# Reading a Nanobody Interface, Edit by Edit

The target is the flagellar protein FlhE from Halomonadaceae.

Target sequence: MLSWLLRGRLLLSPVLLTGCLLAGLTGNAQATPGSWSSQIPGLMVAMSDRASASQNATPPAAANNVESAQLGRIHWQFQYPPGALLNAWLCHPEQCVALTGMRGTTTALAGFAADAPLHFRFALRPGQRPVRVQGLQMIVNYQ

Starting binder, a nanobody numbered straight along its chain: EVQLVESGGGLVQAGGSLRLSCVASGIIPSSRSMAWYRQPPGNERDWVATIRGSTTRYADSVKGRFTVSRDNAKNTLYLQMNSLEPEDTATYYCWDMRRDIWGQGTLVTVSS

Co-folded model of the target and the binder:
């Protein structure tokens, strides 16, 4: 009588493993808990051998849970006159990533602390005249 | 409004140690990302270390020599600097990342 009941208990363990798979699906489906956006004042870019830094984009007070979150995907854009040649970066306090073009997205800062401010940096290509960069914007997703 | 005040800078010989303090005028939550930066003469501010809760991160140039810590009861952030080199000469700033608030800085000069 007792031996058959004990073996039935072991078969229930595979059913519990199926329940763990459902829990895994809920974990994988968690969306980014928030986002914020910022417009940053334009700046004059006058140097080729040093980058010019924009003002910081700081998470606003309304960005809930940002202090316990990590960066996700960032959408960025800025504008400068046609024919100007610039190098551009998006910077977290710990790391910068190179940007191509005047708009795009990046996940290269994913996993960094989400409560840190972000900024742009720009440098002229050699032989370029000073250029004003304007329309600096970002949309920052965090999880 | 929170204000940050650094202290503990000074002149030290290479190989020496200093401990910098950053005192906040208001309560800083323990989960708040706080940082140390330094500005070498004639250069921009460079990141040195970050603390968020119990997690710390360091620039490669200071790993193993510098330690950031926090005393929440005193609203104070510390930077312990050991094995100082002339290249560590800079004005050191603490930074509340979330509020984007800087201290006034404290000068550290490392002589050879």
């Amino acid at each position: 009588m007792l031996s058959w009941l004990l073996r039935g208990r072991l078969l229930l363990s595979p059913v519990l493993l199926t329940g763990c798979l459902l829990a895994g699906l809920t974990g994988n489906a968690q969306a980014t808990p928030g986002s914020w956006s910022s417009q940053i004042p334009g700046l004059m870019v006058a140097m080729s051998d040093r980058a010019s830094a924009s003002q910081n984009a700081t998470p606003p007070a309304a960005a809930n849970n940002v202090e316990s979150a990590q960066l996700g995907r960032i959408h960025w854009q800025f504008q400068y006159p046609p024919g100007a040649l610039l190098n551009a970066w998006l910077c977290h306090p710990e790391q910068c990533v190179a940007l191509t073009g005047m708009r795009g997205t990046t996940t290269a800062l994913a996993g960094f602390a989400a409560d840190a401010p972000l900024h742009f940096r720009f440098a002229l290509r050699p032989g370029q005249r000073p250029v004003r960069v304007q329309g600096l914007q970002m949309i920052v997703n965090y999880q | 409004e929170v204000q940050l005040v650094e202290s503990g800078g000074g002149l030290v010989q290479a190989g020496g140690s200093l401990r910098l303090s950053c005192v906040a005028s208001g309560i800083i939550p323990s989960s708040r990302s706080m940082a140390w930066y330094r500005q070498p003469p004639g250069n921009e501010r460079d990141w040195v270390a970050t603390i968020r809760g119990s997690t710390t991160r360091y620039a490669d140039s200071v790993k193993g020599r510098f330690t950031v810590s926090r005393d929440n009861a005193k609203n104070t952030l510390y930077l312990q600097m050991n094995s100082l080199e002339p290249e560590d000469t800079a004005t050191y700033y603490c930074w509340d990342m979330r509020r984007d608030i800087w201290g006034q800085g404290t000068l550290v000069t490392v002589s050879s």

Every structure and every change in binding described here comes from a structure prediction model's own confidence in the interface; nothing was measured in the lab.

## CDR2, CDR1 and the tip of CDR3

Step 1 makes two edits to the starting design, T50R in CDR2 and D100N in CDR3. Predicted effect on affinity, T50R with D100N: detrimental. The baseline remains the starting design. There, the binder's Thr50 only grazes the target's Glu94, while the binder's Asp100 hydrogen-bonds to the target's Asn56. With both edits in place the model cannot settle the new side chains with confidence, so their contacts are unknown. One inference is that a long, charged Arg is hard to fit where a small Thr sat, but the pair is never split, and neither edit can be blamed alone.

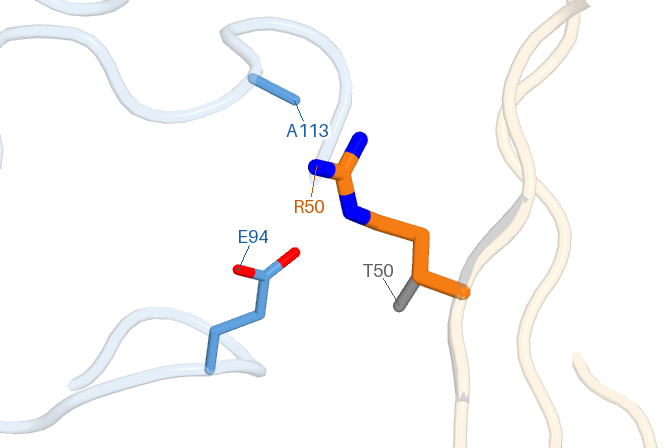
Close-up of T50R laid onto the earlier design's pose, with the old side chain in gray, the new one in orange and the target's Glu94 and Ala113 in blue. Here and below, any dashes link polar atoms that lie close in one sampled model; the text counts only contacts that most of the models share.

Step 2 pairs S31K in CDR1 with D100T in CDR3. Relative to the baseline, S31K with D100T is predicted to bind worse, so the starting design stands. The binder's Ser31 hydrogen-bonds to the target's Glu67, and Asp100 again holds Asn56. On paper, a positive Lys near a negative Glu looks attractive. The prediction doesn't reward it, and with no reliable placement for either new residue, the contacts can't say why.

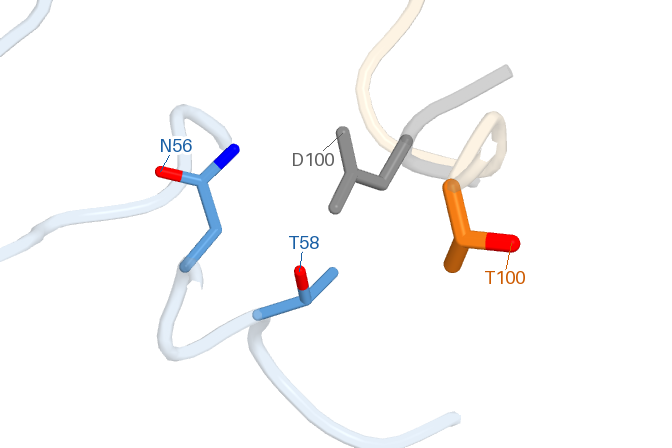
Close-up of D100T laid onto the earlier design's pose, with the target's Asn56 and Thr58.

## CDR1 and Arg98 of CDR3

Step 3 combines S33Q in CDR1 with R98D in CDR3. Annotation // S33Q, R98D // probably a worse binder, by prediction. The baseline is unchanged. The binder's Ser33 bonds to the target's Asp115 twice over, through its backbone and through its side chain. The binder's Arg98 reaches the backbone of the target's Pro59 and Pro60 and packs on Pro59 and Val66. R98D swaps a long positive side chain for a short negative one, and a likely inference is that Asp cannot span the same distance. The model offers no dependable view of either replacement, and S33Q may contribute to the loss.

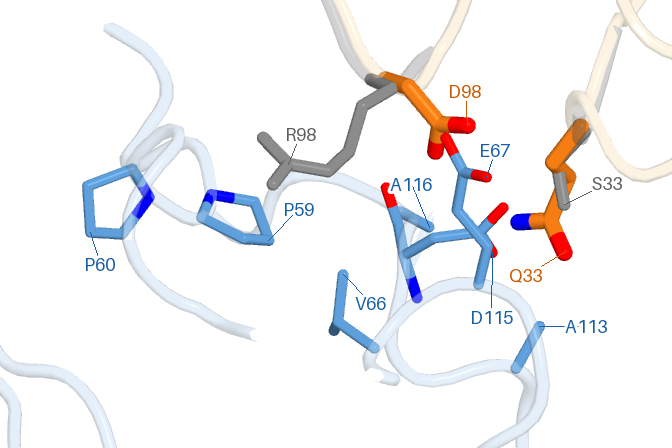
Close-up of R98D and S33Q laid onto the earlier design's pose, with target residues including Pro59, Pro60, Val66, Glu67 and Asp115.

Step 4 tests position 98 by itself, with R98W. If R98W is engineered into this binder, the target is expected to find it a looser partner. The starting design is still the baseline. Because this edit stands alone, the predicted loss belongs to it. Arg98 combines hydrogen bonds to the backbone of Pro59 and Pro60 with packing on Pro59 and Val66. Trp offers plenty of surface but no charge, and the inference is that surface alone doesn't replace what Arg does here. Where the Trp would sit remains uncertain.

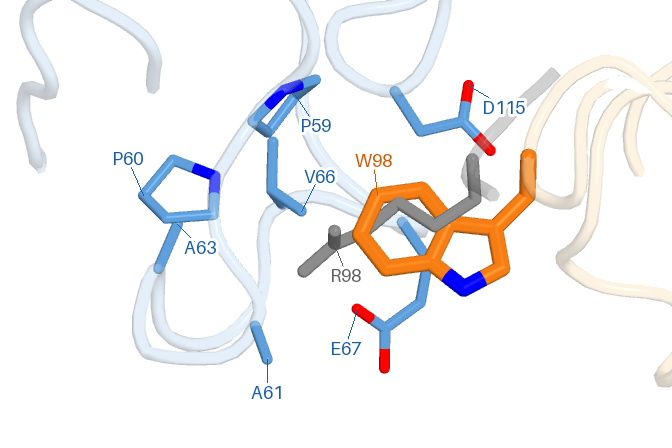
Close-up of R98W, with the target's Pro59, Pro60, Ala61, Ala63, Val66, Glu67 and Asp115.

## CDR1 and CDR2 along the 113–115 strip

Step 5 edits two neighbors, S33V in CDR1 and R52I in CDR2. Predicted effect on affinity, S33V with R52I: detrimental. Neither edit is kept. In the baseline, Ser33 bonds to the target's Asp115, and the binder's Arg52 hydrogen-bonds to the backbone of the target's Ala69 while packing on Ala113. Val and Ile are both greasy, and their side chains cannot hydrogen-bond. It is reasonable to infer that polar partners are left unsatisfied, though the two edits share the result and the new side chains have no trustworthy position.

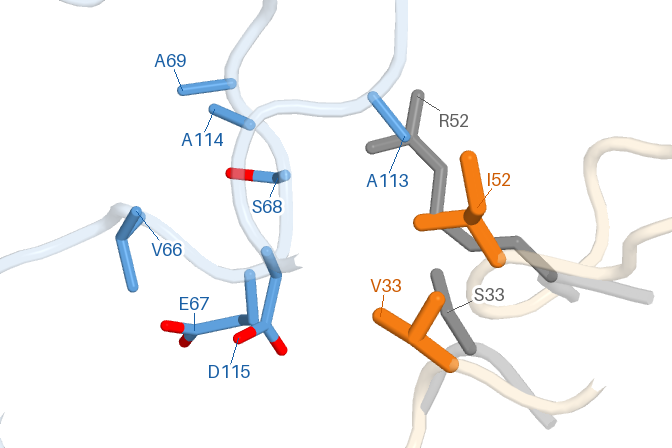
Close-up of R52I and S33V, with target residues including Val66, Glu67, Ala69, Ala113 and Asp115.

## Arg32, its neighbors and Arg98

Step 6 joins R32H in CDR1 to R98L in CDR3. Relative to the baseline, R32H with R98L is predicted to bind worse, and the starting design is retained. The binder's Arg32 forms a salt bridge with the target's Glu67, while Arg98 holds the Pro59–Pro60 backbone. His is shorter than Arg and often uncharged, and Leu is never charged. The inference is that the pair gives up charge and reach together. Which loss matters more can't be told, since the model is unsure of both replacements.

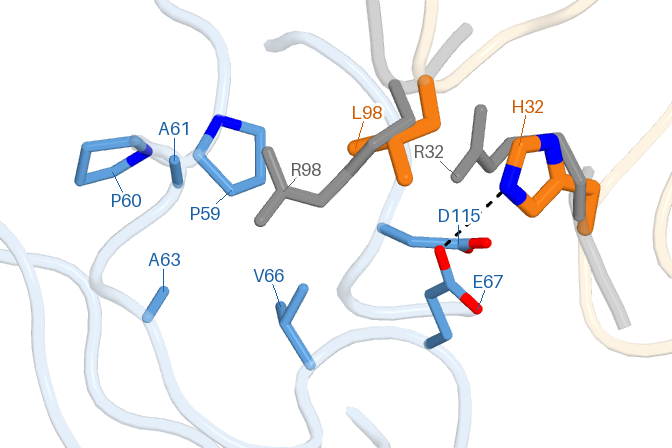
Close-up of R98L and R32H, with target residues including Pro59, Pro60, Val66, Glu67 and Asp115.

Step 7 stays within CDR1, with S31F and R32L. Annotation // S31F, R32L // probably a worse binder, by prediction. The baseline does not move. Both original residues address the same target residue: Ser31 by a hydrogen bond to Glu67, Arg32 by a salt bridge to it. Phe and Leu are hydrophobic, so the likely reason is that a negative Glu loses its polar partners. The new contacts themselves cannot be read.

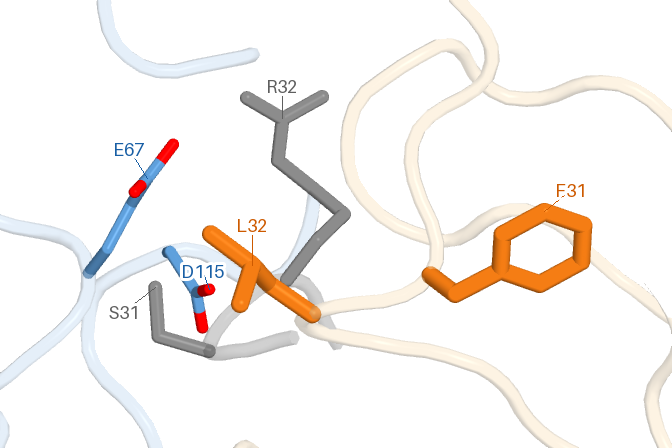
Close-up of R32L and S31F, with the target's Glu67 and Asp115.

Step 8 brings in R32Y and S33N, again in CDR1. If R32Y and S33N are engineered into this binder, the target is expected to find it a looser partner. The baseline is kept. Here the replacements are polar: Tyr and Asn can both hydrogen-bond. What Tyr lacks is Arg's positive charge, which in the baseline faces the target's Glu67, and that is a plausible cause. Asn at 33, in place of the Ser that bonds to Asp115, could be another, and the model's uncertain placement doesn't separate them.

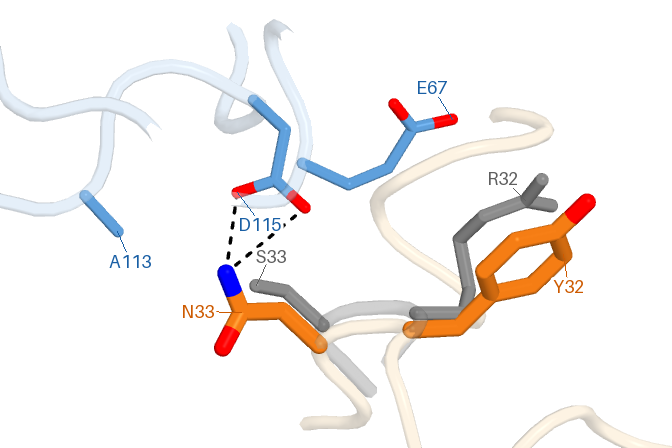
Close-up of S33N and R32Y, with the target's Glu67, Ala113 and Asp115.

Step 9 repeats R32Y, now alongside R98K. Predicted effect on affinity, R32Y with R98K: detrimental. Neither is carried forward. R98K is the gentlest swap at this position so far, because Lys keeps the positive charge. Lys has fewer groups to hydrogen-bond with, however, and the inference is that it may not match Arg98 against the backbone of Pro59 and Pro60. R32Y, which gives up the charge facing Glu67, could equally account for the drop, and neither new side chain is placed with confidence.

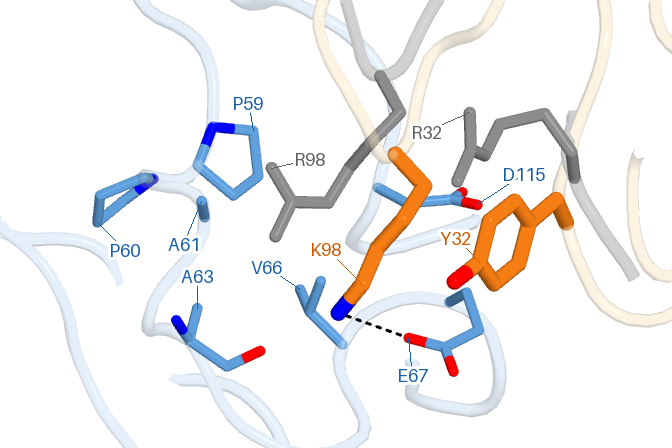
Close-up of R98K and R32Y, with target residues including Pro59, Pro60, Ala61, Val66 and Glu67.

## CDR3 from residue 95 to residue 98

Step 10 is a single edit, W95M. Relative to the baseline, W95M is predicted to bind far better, and the design carrying it becomes the new baseline. The contacts at the position itself don't explain this. Trp95 packs on the target's Pro93 and Pro117, whereas Met95 only brushes Asn56 and Pro117. The gains appear elsewhere: the binder's Arg32 and Arg52 now pack on the target's Glu67, and the binder's Trp47 packs on Pro93. One inference is that the slimmer, flexible Met lets the neighboring residues sit closer.

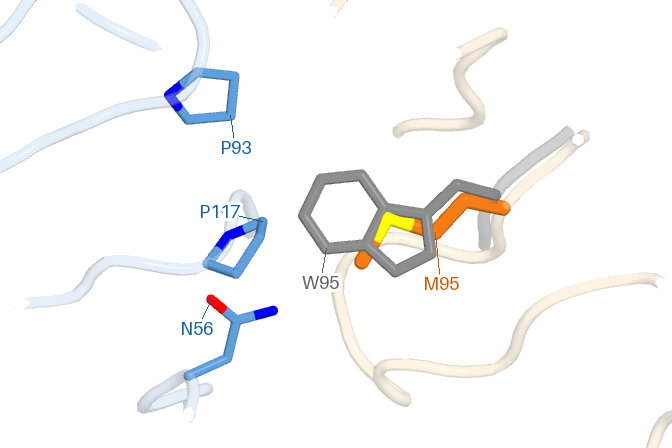
Close-up of W95M, with the target's Asn56, Pro93 and Pro117.

Step 11 returns to position 98 with R98Q. Annotation // R98Q // probably a far worse binder, by prediction. The baseline stays with Met95. In that design Arg98 has more to lose than before: its side chain hydrogen-bonds to the backbone of the target's Pro59, Pro60 and Ala63, it forms a salt bridge with Glu67, and its own backbone bonds to Thr58. Gln is polar but shorter and uncharged, so it cannot make the salt bridge. That fits the large predicted loss, although the model gives no clear position for Gln98.

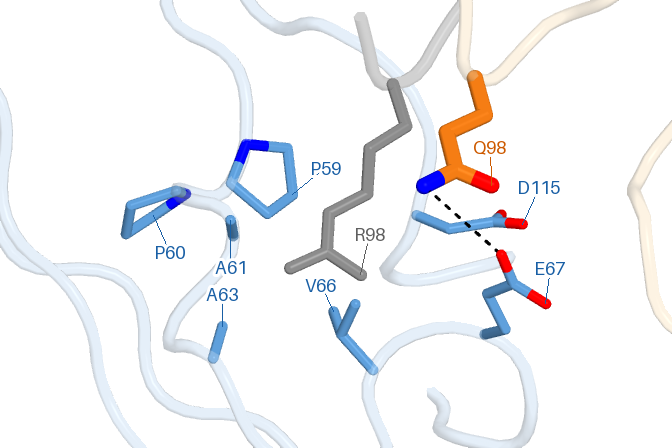
Close-up of R98Q, with target residues including Pro59, Pro60, Ala63, Val66 and Glu67.

Step 12 sets R32N in CDR1 beside M97R in CDR3. If R32N and M97R are engineered into this binder, the target is expected to find it a much looser partner. The baseline holds. The binder's Met97 packs on the target's Pro93, Ala116 and Pro117, a largely nonpolar patch, and Arg32 pairs with Glu67. The edits put a charge on the greasy patch and remove one from beside the Glu. A mismatch of polarity at both sites is a fair inference, but the shares are unknown and the new poses are unreliable.

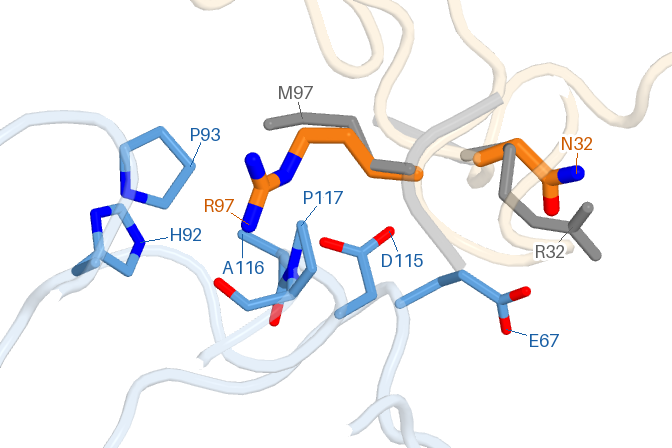
Close-up of M97R and R32N laid onto the earlier design's pose, with target residues including Glu67, Pro93, Ala116 and Pro117.

## CDR2 residue 52, then CDR1 with CDR3

Step 13 makes one edit, R52K. Predicted effect on affinity, R52K: detrimental. Arg stays at 52 in the baseline. This time the new side chain can be followed. Arg52 hydrogen-bonds to the backbone of the target's Val66, Glu67 and Ala69, packs on Glu67, Ser68 and Ala113, and forms a salt bridge with Asp115. Lys52 keeps the salt bridge and the bond to Glu67's backbone and drops the rest. Both residues are positive, so the likely difference is that Lys has fewer groups to bond with. Contacts also shift elsewhere, including the loss of a salt bridge between the binder's Glu44 and the target's Arg121.

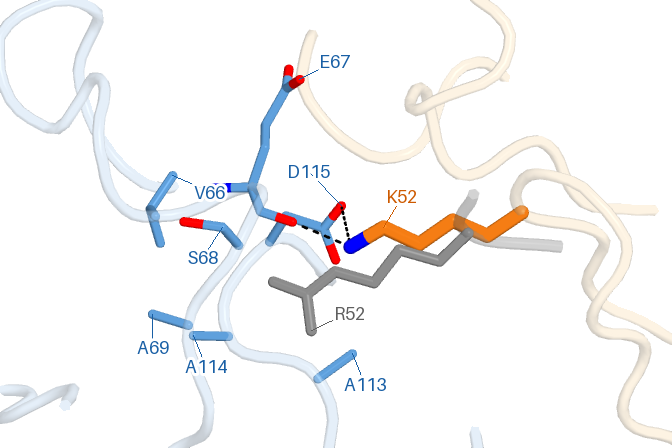
Close-up of R52K, with target residues including Val66, Glu67, Ala69, Ala113 and Asp115.

Step 14 changes two arginines, R32S and R98H. Relative to the baseline, R32S with R98H is predicted to bind far worse, and the baseline is untouched. In it, both arginines form salt bridges with the target's Glu67, and Arg98 also holds the backbone of Pro59, Pro60 and Ala63. Ser is small and neutral, and His is shorter than Arg. The inference is that Glu67 loses much of its positive company. Neither replacement has a well-defined pose, and the edits aren't separated.

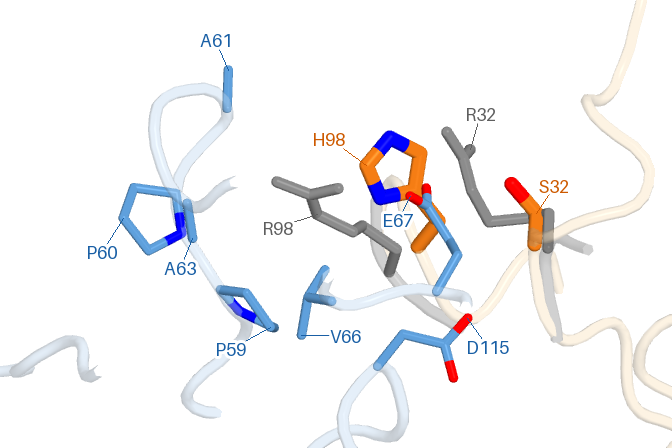
Close-up of R98H and R32S laid onto the earlier design's pose, with target residues including Pro59, Pro60, Ala63, Val66 and Glu67.

## Positions 57 and 97 around Pro93 and Glu94

Step 15 combines R57K in CDR2 with M97W in CDR3. Annotation // R57K, M97W // probably a better binder, by prediction. Both edits enter the new baseline. At 57 little changes: Lys, like Arg, packs on the target's Glu94 and forms a salt bridge with it. At 97, Met packs on Pro93, Ala116 and Pro117, and Trp covers these and adds Ala113 and Asp115. A broad aromatic side chain suits a surface of prolines and alanines, which makes M97W the likelier contributor, but no variant isolates it. Some contacts are lost too, among them the backbone bond from Ser33 to Asp115.

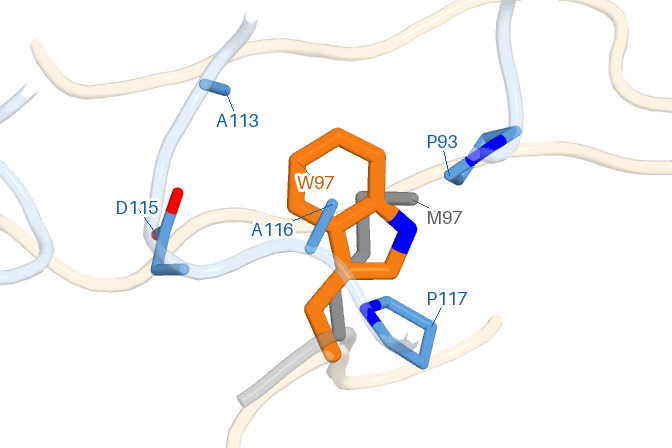
Close-up of M97W, with the target's Pro93, Ala113, Asp115, Ala116 and Pro117.

## Arg98, then residues 52 and 100

Step 16 trims position 98 with R98A. If R98A is engineered into this binder, the target is expected to find it a much looser partner. Arg98 stays in the baseline. There it hydrogen-bonds to the backbone of the target's Pro59, Pro60, Ala61 and Ala63, packs on Val66 and forms a salt bridge with Glu67. Ala98 merely skims Thr58. Ala has neither the length nor the polar groups to replace those contacts, which plausibly accounts for the large predicted loss. The damage spreads, as Arg52 also loses its bonds to the backbone of Val66 and Ala69.

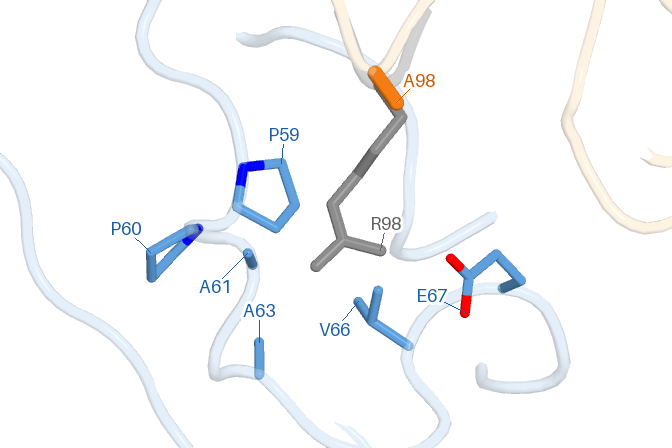
Close-up of R98A, with the target's Pro59, Pro60, Ala61, Ala63, Val66 and Glu67.

Step 17 brings back two familiar edits together, R52K and D100N. Predicted effect on affinity, R52K with D100N: beneficial. Both become part of the baseline. Lys52 keeps only the bond to the backbone of the target's Glu67, fewer contacts than Arg52 had. Asn100 trades Asp100's hydrogen bond to Asn56 for one to Thr58. In the framework, Glu44 now meets Ala53, and the binder's Asp46 forms a salt bridge with the target's Arg121. Arg98's salt bridge to Glu67 disappears. The tally of gains and losses doesn't clearly explain the improvement, and the two edits can't be credited separately.

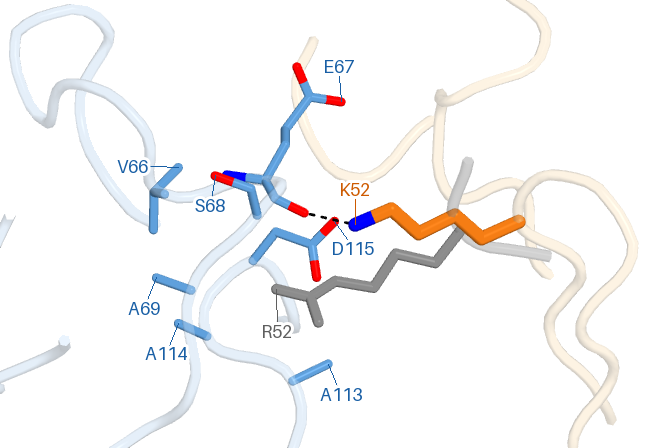
Close-up of R52K, with target residues including Val66, Glu67, Ala69, Ala113 and Asp115.

## The whole interface

The best design overall is this last baseline, which carries R52K, R57K, W95M, M97W and D100N and is predicted to bind far better than the start.

Final binder: EVQLVESGGGLVQAGGSLRLSCVASGIIPSSRSMAWYRQPPGNERDWVATIKGSTTKYADSVKGRFTVSRDNAKNTLYLQMNSLEPEDTATYYCMDWRRNIWGQGTLVTVSS

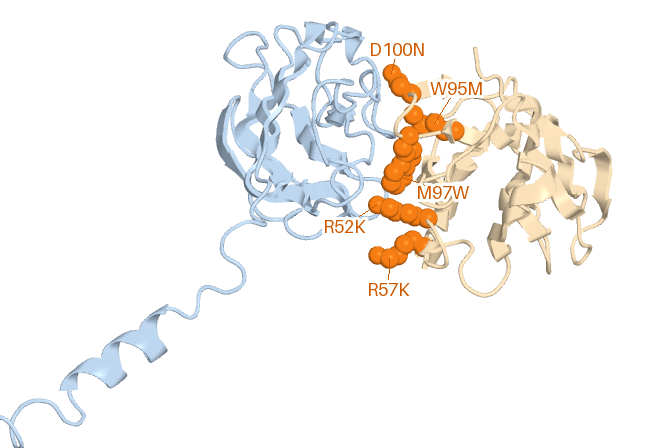
The whole final complex, with the target in pale blue, the binder in pale orange and the side chains that differ from the start shown as orange spheres.

What the predictions favor most firmly is Arg at 98. Designs with Asp, Trp, Leu, Lys, Gln, His or Ala there are all predicted to be worse, and Trp, Gln and Ala are tested as lone edits. The target's loop from Pro59 to Ala63 seems to want a long, positive side chain that can hydrogen-bond to its backbone. Neither charge alone nor bulk alone looks like a safe substitute.

The target's Glu67 favors a positive partner, and Arg32 supplies it in the final model. His, Leu, Tyr, Asn and Ser at 32 all appear in designs predicted to be worse, though always beside another edit. Ser33, which bonds to the target's Asp115, is likewise best left alone, with the same doubt: Gln, Val and Asn were only tried in company.

The patch formed by the target's Pro93, Ala116 and Pro117 favors a broad, nonpolar side chain at 97. Trp is in a design predicted to be better and Arg in one predicted to be worse, each with a partner edit. At 95, the predictions clearly prefer Met to Trp, a reminder that more contact at one position need not mean a better interface. At 57, a positive residue facing Glu94 seems to be enough, and Lys keeps the contacts Arg made.

Positions 52 and 100 depend on context. Lys52 is predicted to hurt alone and to help later, beside Asn100 and with Trp97 and Lys57 already present. Asn100 sits in a losing pair with Arg50 and a winning one with Lys52. An edit that fails on one baseline may merit another try on a later one. The moves the predictions advise against are removing the arginines at 98 and 32, placing charge against the proline patch, and putting greasy side chains where the target offers Glu67 or Asp115.